User: How can a small protein grip a surface where exposed aromatic rings sit among charged side chains? The target is an IPExxxVDY family protein from Bacteroidota, possibly just one domain of it, and the binder is an 84-residue minibinder.

Target: MPRTAHVLKEKTPGELHLIAIASHEADYRISWLVNSSLKIQLRKVSDHLVSVDAGAEEKSGFPCFHYSDQDALLEYYLVGNHSVKGYLLPKFKNIDYFLHIVGETHADFLKNIVSRLKTAPGIITAFEVVLTEPRLIQLFQFM

Starting binder: MKKERLIKEIVKIFLKFVRENGDDASDGDDFPDVLSSLGKNLSIDDIGYEVFDTLDSLEVDLSDKQISQLFDLVEERVKEYLSQ

In silico complex, binder last:
């Protein structure tokens, strides 16, 4: 059956396509709004932990929501860009959340997702971001 | 102590809102303890997440505006509690 562990990036792809989302709303509100806009059922899971440099007692935790679409064979991850210790992607300081969708998609899939999110009340903006650096792509391996 | 009271009040806000605004819950009392049992060990920081999870598990038929209104009521009660 689908190898969801396979999508955990044992091999980093050459490009990672994310949807950046800016909003003033708390993460649980944005998660609900994304669910309504996309007709999915994200739920809170353990924070996405990124290793903090040697001076920290714990990893930085970023809020994370997950939904597995068994019919479409897609995995949705919504992760916050902010923690008390910094940013998941510091280049995007004005972005509050990233939506990562794993699985086989058609060419217009992410464009359609962005279009639906941009019409949701409470989302300031949404747009596609492409990461090409392997180090950054690895930050989006959700376990 | 104070946290247990806050949680009970949040449960009351939640159940009242769902009963008054949910189409499939016109009698609204089938799960009087559901959120209460989920919330007994909540940290205050997690109350929003637990409300989210409870709404999702109950599959209530509320609009996005109604969901936002419920979060507003819950957050306002938490703010009042923290300011006491």
């Amino acid at each position: 059956m689908p190898r969801t562990a396979h999508v955990l990036k044992e091999k980093t792809p050459g490009e990672l396509h994310l949807i950046a989302i800016a909003s003033h709303e708390a993460d649980y509100r944005i998660s609900w709004l994304v669910n309504s806009s996309l007709k999915i059922q994200l739920r809170k899971v353990s924070d996405h932990l990124v290793s903090v440099d040697a001076g920290a007692e714990e990893k930085s935790g970023f809020p994370c929501f997950h939904y597995s679409d068994q019919d479409a064979l897609l995995e949705y991850y919504l992760v916050g860009n902010h923690s008390v210790k910094g940013y998941l992607l510091p280049k995007f300081k004005n972005i509050d959340y990233f939506l990562h969708i794993v699985g086989e998609t058609h060419a217009d899939f992410l464009k359609n997702i962005v279009s639906r999110l941009k019409t949701a009340p409470g989302i300031i903006t949404a747009f596609e971001v492409v990461l090409t650096e392997p180090r950054l792509i690895q930050l989006f391996q959700f376990m | 102590m104070k946290k247990e009271r806050l949680i009970k009040e949040i449960v009351k806000i939640f159940l009242k809102f769902v009963r008054e605004n949910g189409d499939d819950a016109s009698d609204g009392d089938d799960f009087p303890d559901v959120l209460s049992s989920l919330g007994k060990n909540l940290s205050i920081d997690d109350i929003g997440y637990e409300v989210f999870d409870t709404l999702d598990s109950l599959e209530v038929d509320l609009s996005d505006k109604q969901i936002s209104q419920l979060f507003d009521l819950v957050e306002e009660r938490v703010k009042e509690y923290l300011s006491q």

Model: It has to cover the rings without stranding the charges. Here the target offers Tyr28 and Trp32 on a helix, with Asp27, Arg29, Arg43 and Lys44 nearby, and the binder faces them with its helices 3 and 4. All structures and outcomes here are computed, not measured in experiments.

User: Binder Tyr49 hydrogen-bonds to target Asp27 and lies against Tyr28, Lys44 and Phe65, while binder Leu55 touches target Trp32. With Tyr49 to Arg and Leu55 to Gly, is the mutant predicted to bind less well?

Model: Yes, weaker binding is predicted, with no reliable bound structure. Arginine gives up the ring, and glycine removes a hydrophobic contact and may loosen helix 3. Either could be responsible.

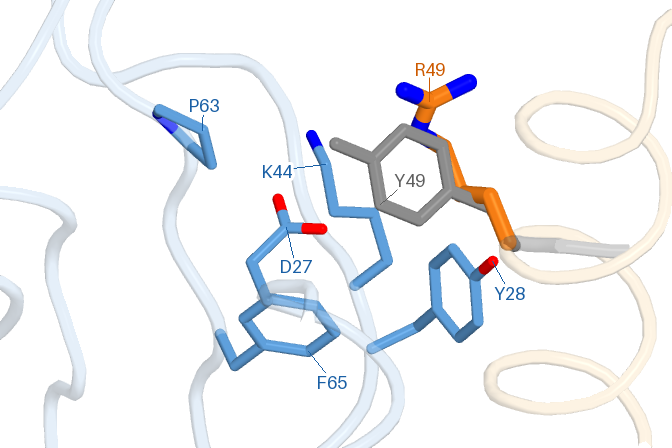
Tyr49 to Arg, laid onto the earlier pose near target Asp27, Tyr28, Lys44 and Phe65, with the old side chain gray, the new one orange and target residues blue. In every panel, a dashed line is a polar contact in that particular model; the discussion ignores those that don't recur across predictions.

User: Binder Gly48 in helix 3 grazes target Tyr28, and Ile67 in helix 4 rests on target Trp32. Would you keep or drop Gly48 to Glu with Ile67 to Met?

Model: Drop it; predicted binding suffers, and no convincing pose emerges. Glutamate may crowd Tyr28, or flexible methionine may fit Trp32 less well, but this mutant cannot separate the two.

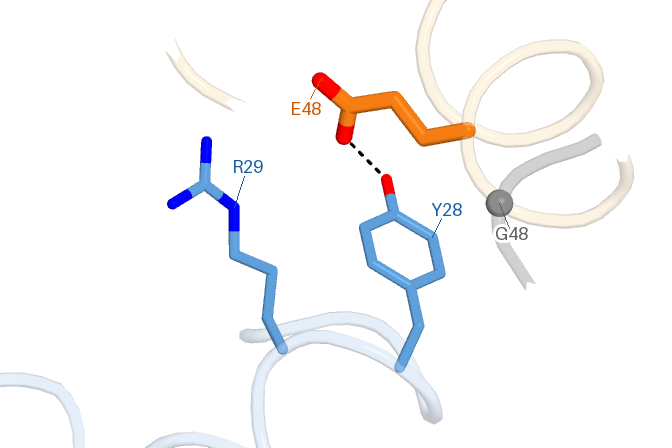
Gly48 to Glu near target Tyr28 and Arg29.

User: Glu75, in binder helix 4, hydrogen-bonds to target Tyr28 and forms a salt bridge with Arg29. How does Glu75 to Phe change binding?

Model: It erodes predicted binding and leaves the pose uncertain. Phenylalanine can make neither polar interaction, which probably explains the loss.

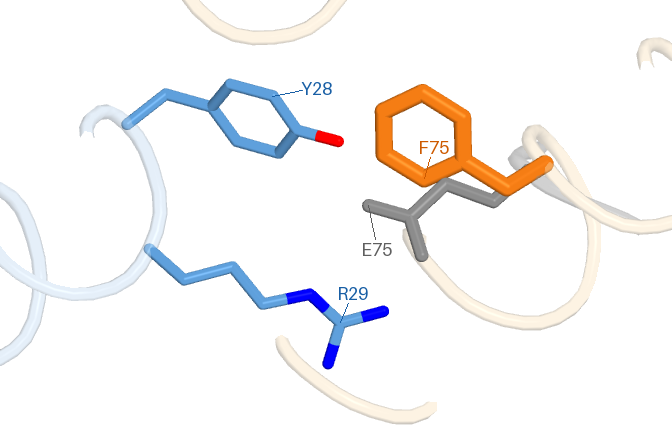
Glu75 to Phe, laid onto the earlier pose beside target Tyr28 and Arg29.

User: In binder helix 3, Asp53 only brushes target Lys44, and Ser57 has no steady partner. Do Asp53 to Asn and Ser57 to Asp together weaken predicted binding?

Model: No, they are predicted to strengthen it, making this the best design so far. Asn53 lies against target Arg43 and Lys44, hydrogen-bonding through its own backbone to the first and to the backbone of the second. Asp57 forms a salt bridge with Arg43. Binder Phe52 also reaches Arg43, and binder Asp64 gains a hydrogen bond to target Trp32. Engaging the Arg43 loop likely helps, though the two mutations share the credit.

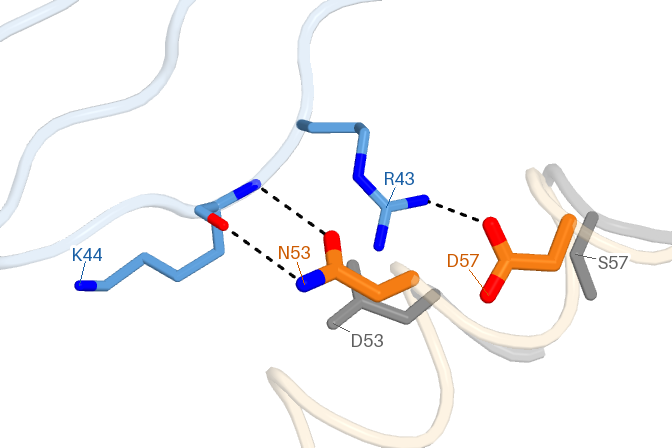
Asp53 to Asn and Ser57 to Asp beside target Arg43 and Lys44.

User: Building on that, take Asn53 to Val and Glu75 to Pro, changing the residues that hold the target's Arg43 loop and its Tyr28 and Arg29. Does that reduce predicted binding?

Model: Yes, the predicted drop is large, and no dependable pose remains. Valine has no side-chain hydrogen bonds to offer, while proline removes the charge and may distort helix 4. Both are plausible causes.

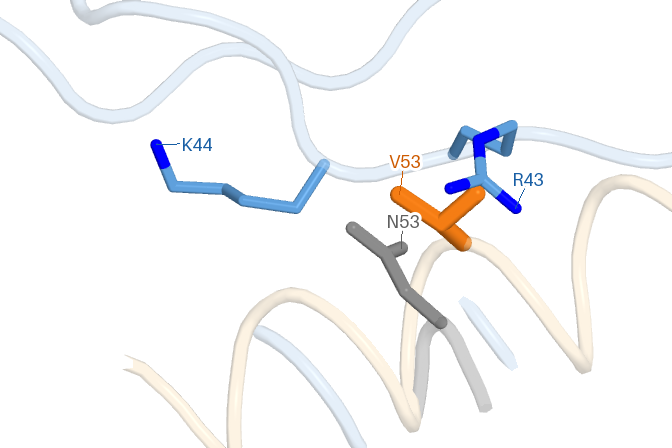
Asn53 to Val, laid onto the earlier pose near target Arg43 and Lys44.

User: Asp64, in binder helix 4, hydrogen-bonds to target Trp32 and Ser36. Claim: Asp64 to Thr improves on the best design so far. Agree or disagree?

Model: Disagree; it is predicted to bind worse. Thr64 merely skims target Leu33 and Ser36. Losing both hydrogen bonds seems costly in this setting.

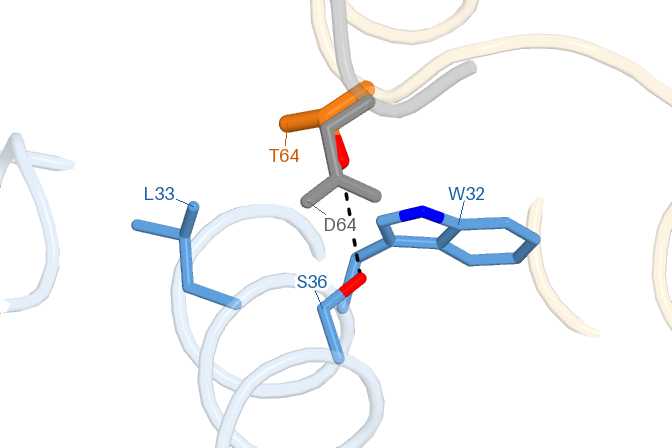
Asp64 to Thr near target Trp32, Leu33 and Ser36.

User: Binder Ser26 is in a loop without steady target contact. Phe52, in helix 3, nestles among target Tyr28, Ser31, Trp32, Leu42, Arg43 and Phe65. Is Ser26 to Val with Phe52 to Gln predicted to bind less well than the best design so far?

Model: Yes, much weaker binding is predicted, with no trustworthy pose. A polar amide in that largely hydrophobic pocket is the likelier culprit, although an effect of Val26 is not excluded.

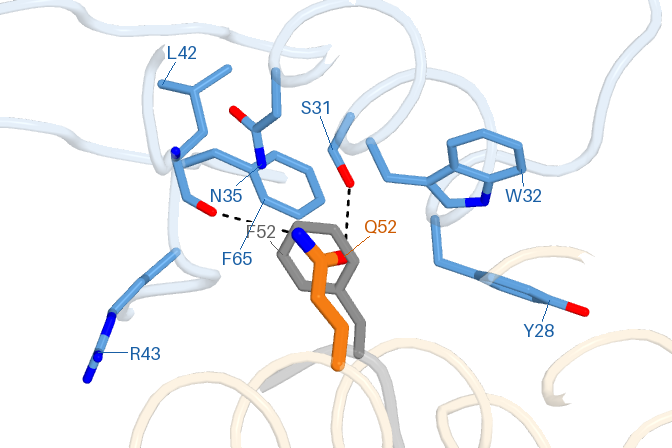
Phe52 to Gln among target Tyr28, Ser31, Trp32, Leu42, Arg43 and Phe65.

User: Binder Ile67 sits against target Trp32. Keep or drop Ile67 to Arg?

Model: Drop it; predicted binding falls steeply, and the binder has no clear placement. Arginine can stack on tryptophan, but a long, charged side chain probably does not fit this spot.

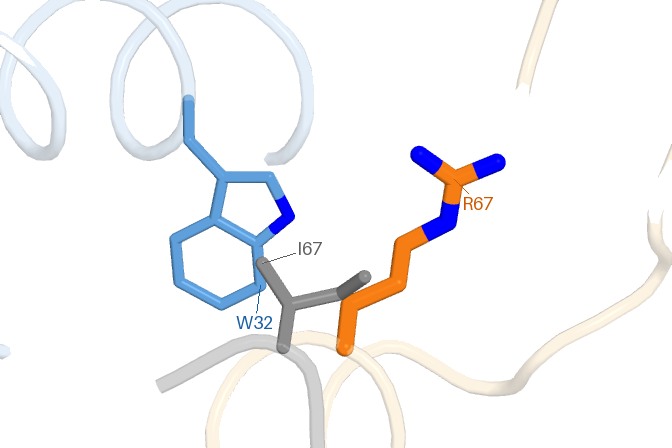
Ile67 to Arg beside target Trp32.

User: What does Tyr49 to Trp do, where the binder's tyrosine meets target Asp27, Tyr28, Lys44 and Phe65?

Model: It leaves predicted binding about as is, so Tyr49 stays. Trp49 keeps those contacts, including the hydrogen bond to Asp27, and adds target Ser31. However, binder Phe52 loses target Leu42, Arg43 and Phe65, and binder Asp45 comes close to the like-charged Asp27. Gains and losses may cancel.

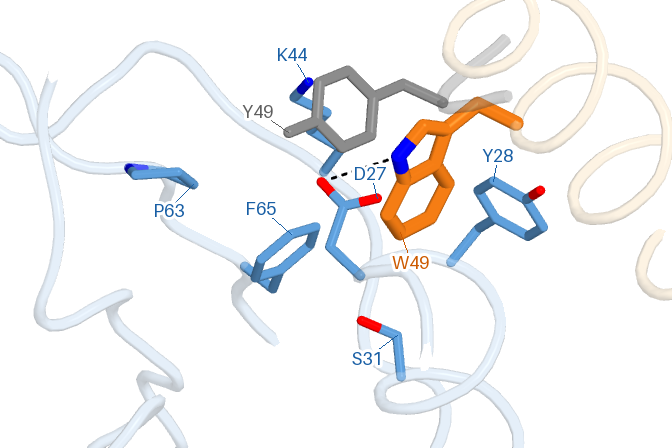
Tyr49 to Trp among target Asp27, Tyr28, Ser31, Lys44 and Phe65.

User: Now pair Tyr49 to Trp with Phe52 to Gln, changing both binder rings that touch target Tyr28 and Phe65. Does this weaken predicted binding?

Model: Yes, severely in the prediction, which finds no credible pose. Since Trp49 alone is tolerated, the loss points to Gln52. The pocket apparently needs the hydrophobic bulk of phenylalanine.

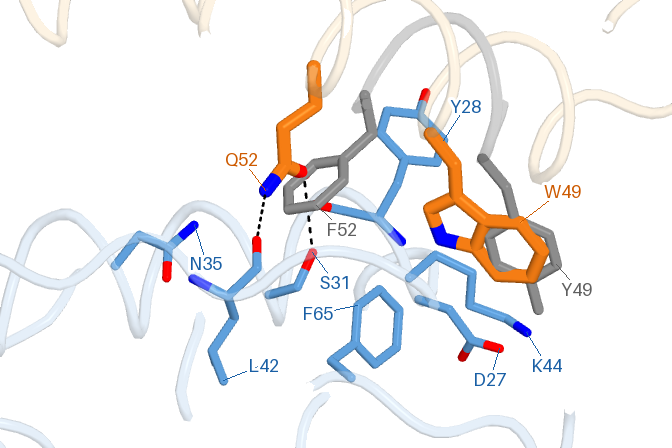
Phe52 to Gln and Tyr49 to Trp near target Asp27, Tyr28, Ser31, Leu42 and Phe65.

User: Binder Asp57 pairs with target Arg43. Does Asp57 to Ala reduce modelled binding?

Model: Yes, predicted binding drops sharply, and the pose becomes unreliable. Alanine cannot form the salt bridge, which suggests that this charge is an important part of the earlier two-mutation gain.

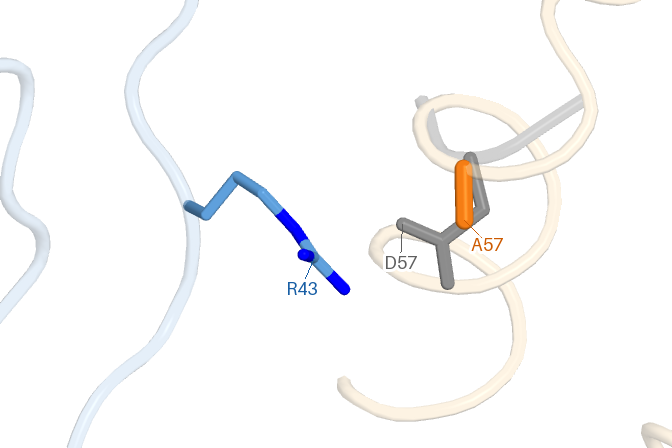
Asp57 to Ala beside target Arg43.

User: Its neighbor in helix 3, Asp56, also forms a salt bridge with target Arg43 in the best design so far. Claim: Asp56 to Met is predicted to make a better binder. Agree or disagree?

Model: Agree; it is predicted to bind far better and becomes the best design so far. Met56 lies against target Trp32, Gln41 and Arg43, and its backbone hydrogen-bonds to Arg43, which binder Asn53 no longer contacts. With Asp57 still supplying the charge, covering the tryptophan and the arginine's hydrocarbon stem is probably worth more than a second salt bridge.

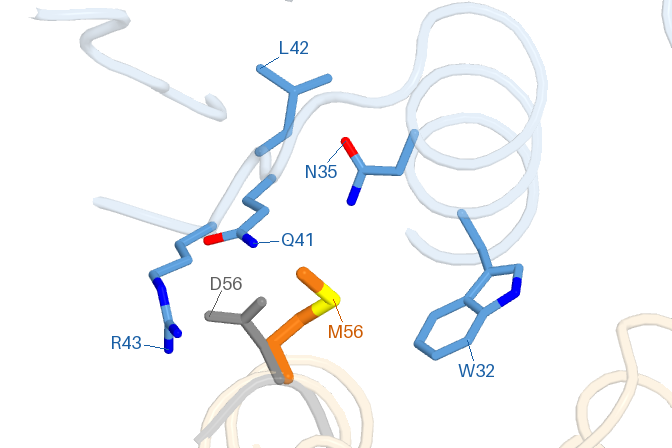
Asp56 to Met among target Trp32, Gln41 and Arg43.

User: With Met56 in place, consider Ile67 to Ala and Glu75 to Tyr. The isoleucine touches target Trp32, and the glutamate holds Tyr28 and Arg29. Is this mutant predicted to bind less well?

Model: Yes, far weaker binding is predicted. Ala67 still reaches Trp32, but Tyr75 hardly meets Arg29 and loses Tyr28. Binder Met56 also loses target Gln41 and its hydrogen bond to Arg43. The missing carboxylate is a likely cause, though the smaller Ala67 may contribute.

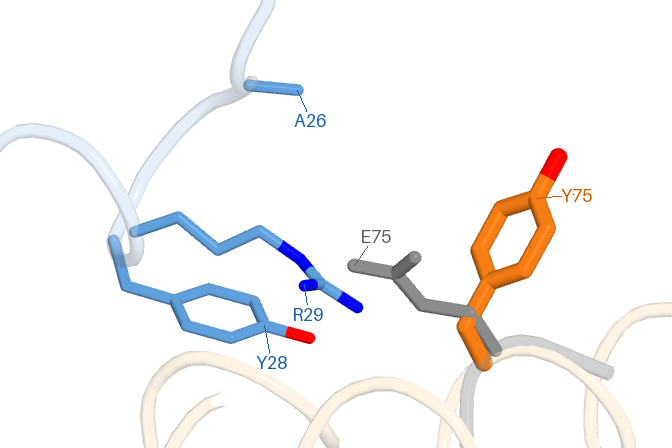
Glu75 to Tyr near target Ala26, Tyr28 and Arg29.

User: Asp72, in binder helix 4, makes another salt bridge with target Arg29. Would you keep Asp72 to Asn?

Model: It could go either way, since predicted binding hardly shifts, and Asp72 stays. Asn72 hydrogen-bonds to Arg29 instead. A neutral partner may suffice while Glu75 supplies the negative charge.

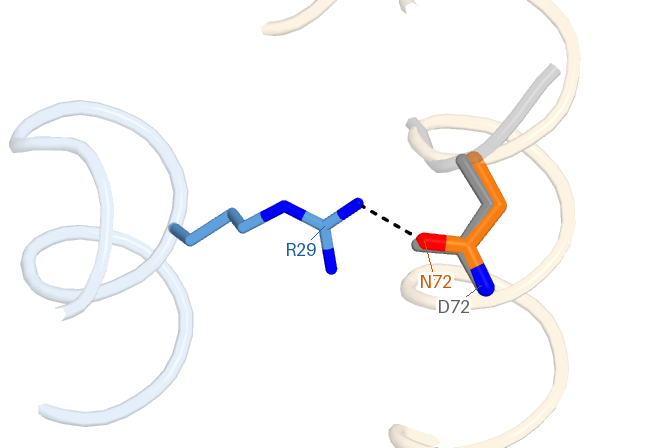
Asp72 to Asn beside target Arg29.

User: Binder Phe71, also in helix 4, rests on target Tyr28 and Arg29, the pair that Glu75 binds. How does Phe71 to Leu with Glu75 to His affect binding?

Model: It erodes predicted binding heavily. Leu71 touches target Tyr28 and Trp32, and His75 touches Ala26 and Tyr28, so neither holds Arg29. Binder Met56 and Asp64 lose their hydrogen bonds too. Releasing Arg29 may unsettle the wider interface, but neither mutation can be singled out.

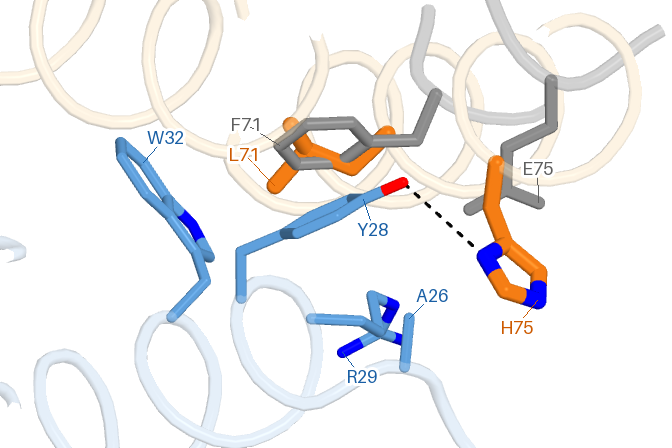
Glu75 to His and Phe71 to Leu near target Ala26, Tyr28, Arg29 and Trp32.

User: Binder Asp64 hydrogen-bonds to target Trp32 and Ser36, and Ser68, a turn along helix 4, to Arg29. Does Asp64 to Thr with Ser68 to Leu weaken computed binding?

Model: No, predicted binding looks unaffected, and neither is adopted. Thr64 hydrogen-bonds to Ser36 this time, while Leu68 lightly touches target Arg29 and Leu33. That retained bond may be why threonine is tolerated here, but both Met56 and Leu68 are new since its earlier appearance.

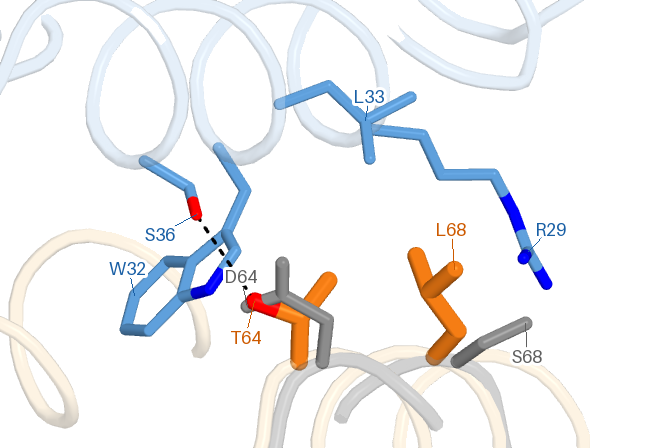
Asp64 to Thr and Ser68 to Leu near target Arg29, Trp32, Leu33 and Ser36.

User: Ile67 to Val and Glu75 to Asp each remove one carbon, one against target Trp32 and the other against Tyr28 and Arg29. Does the pair reduce modelled binding?

Model: Yes, it reduces predicted binding. Val67 still touches Trp32, and Asp75 keeps the hydrogen bond and salt bridge but no longer lies against Tyr28. The shorter reach may matter, though the contacts change too little to explain much.

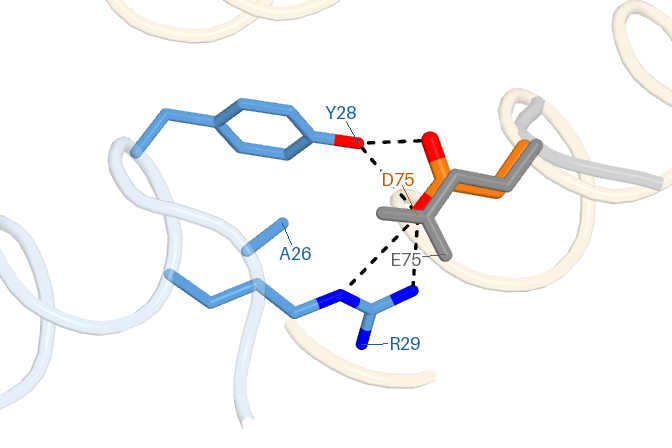
Glu75 to Asp near target Ala26, Tyr28 and Arg29.

User: Claim: Ile67 to Val with Ser68 to Leu, at the contact with target Trp32 and the hydrogen bond to Arg29, beats the best design so far. Agree or disagree?

Model: Disagree; the prediction is about equal, so the design is unchanged. Val67 stays on Trp32, and Leu68 leans on Arg29, perhaps making up for the lost hydrogen bond.

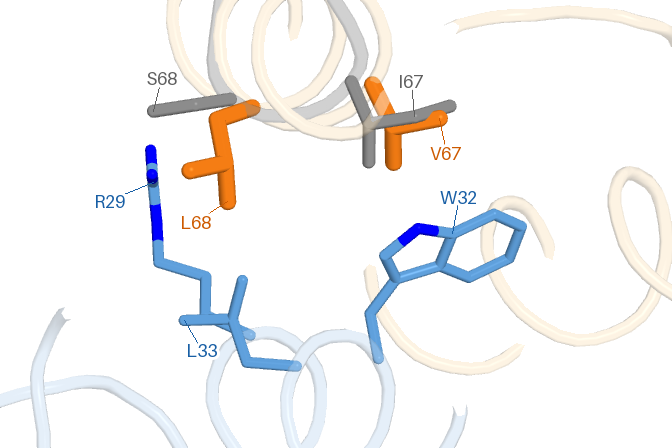
Ser68 to Leu and Ile67 to Val near target Arg29, Trp32 and Leu33.

User: Is Ile67 to Val alone, at that same contact with target Trp32, predicted to bind less well than the best design so far?

Model: No, comparable binding is predicted, and Ile67 stays. Valine preserves the contact, so a slightly smaller branched side chain seems sufficient. This points to Asp75 as the cause of the loss when those two are combined.

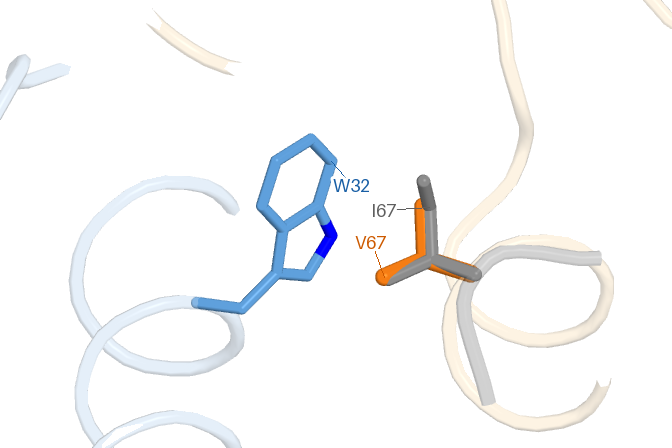
Ile67 to Val beside target Trp32.

User: Which design comes out best overall?

Model: The one carrying Asp53 to Asn, Asp56 to Met and Ser57 to Asp. It has a confidently modelled interface and is predicted to bind far better than the starting design.

Final binder: MKKERLIKEIVKIFLKFVRENGDDASDGDDFPDVLSSLGKNLSIDDIGYEVFNTLMDLEVDLSDKQISQLFDLVEERVKEYLSQ

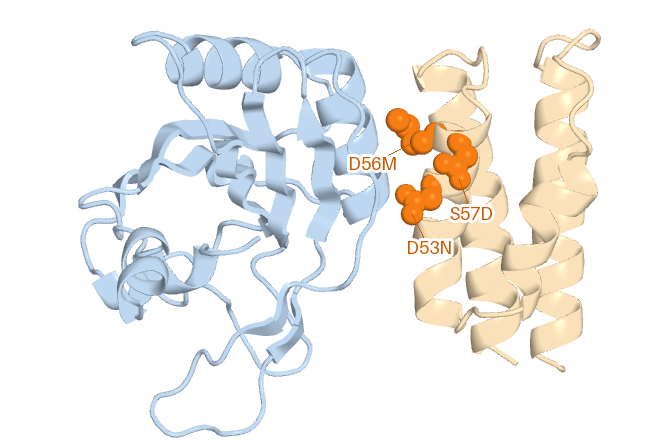
The whole final complex, with the target pale blue, the binder pale orange and the side chains that differ from the start as orange spheres.

User: So what does this target want from a binder?

Model: The predictions favor hydrophobic cover for target Tyr28 and Trp32, flanked by acidic partners for Arg29 and Arg43. On binder helix 3, that means Phe52 in the pocket, Met56 across Trp32 and Arg43, Asp57 for the salt bridge, and a hydrogen-bonding aromatic, tyrosine or tryptophan, at 49. On helix 4, they favor isoleucine or valine at 67 and glutamate at 75, whose length seems to count along with its charge.

Binder Asn53, Leu55 and Phe71 also line the interface, but are never changed alone, so their individual worth is uncertain. Positions 68 and 72 look more forgiving, and aspartate is the safer choice at 64. The predictions argue against glutamine in the Phe52 pocket, arginine at 67, and removing the carboxylate at 57 or 75.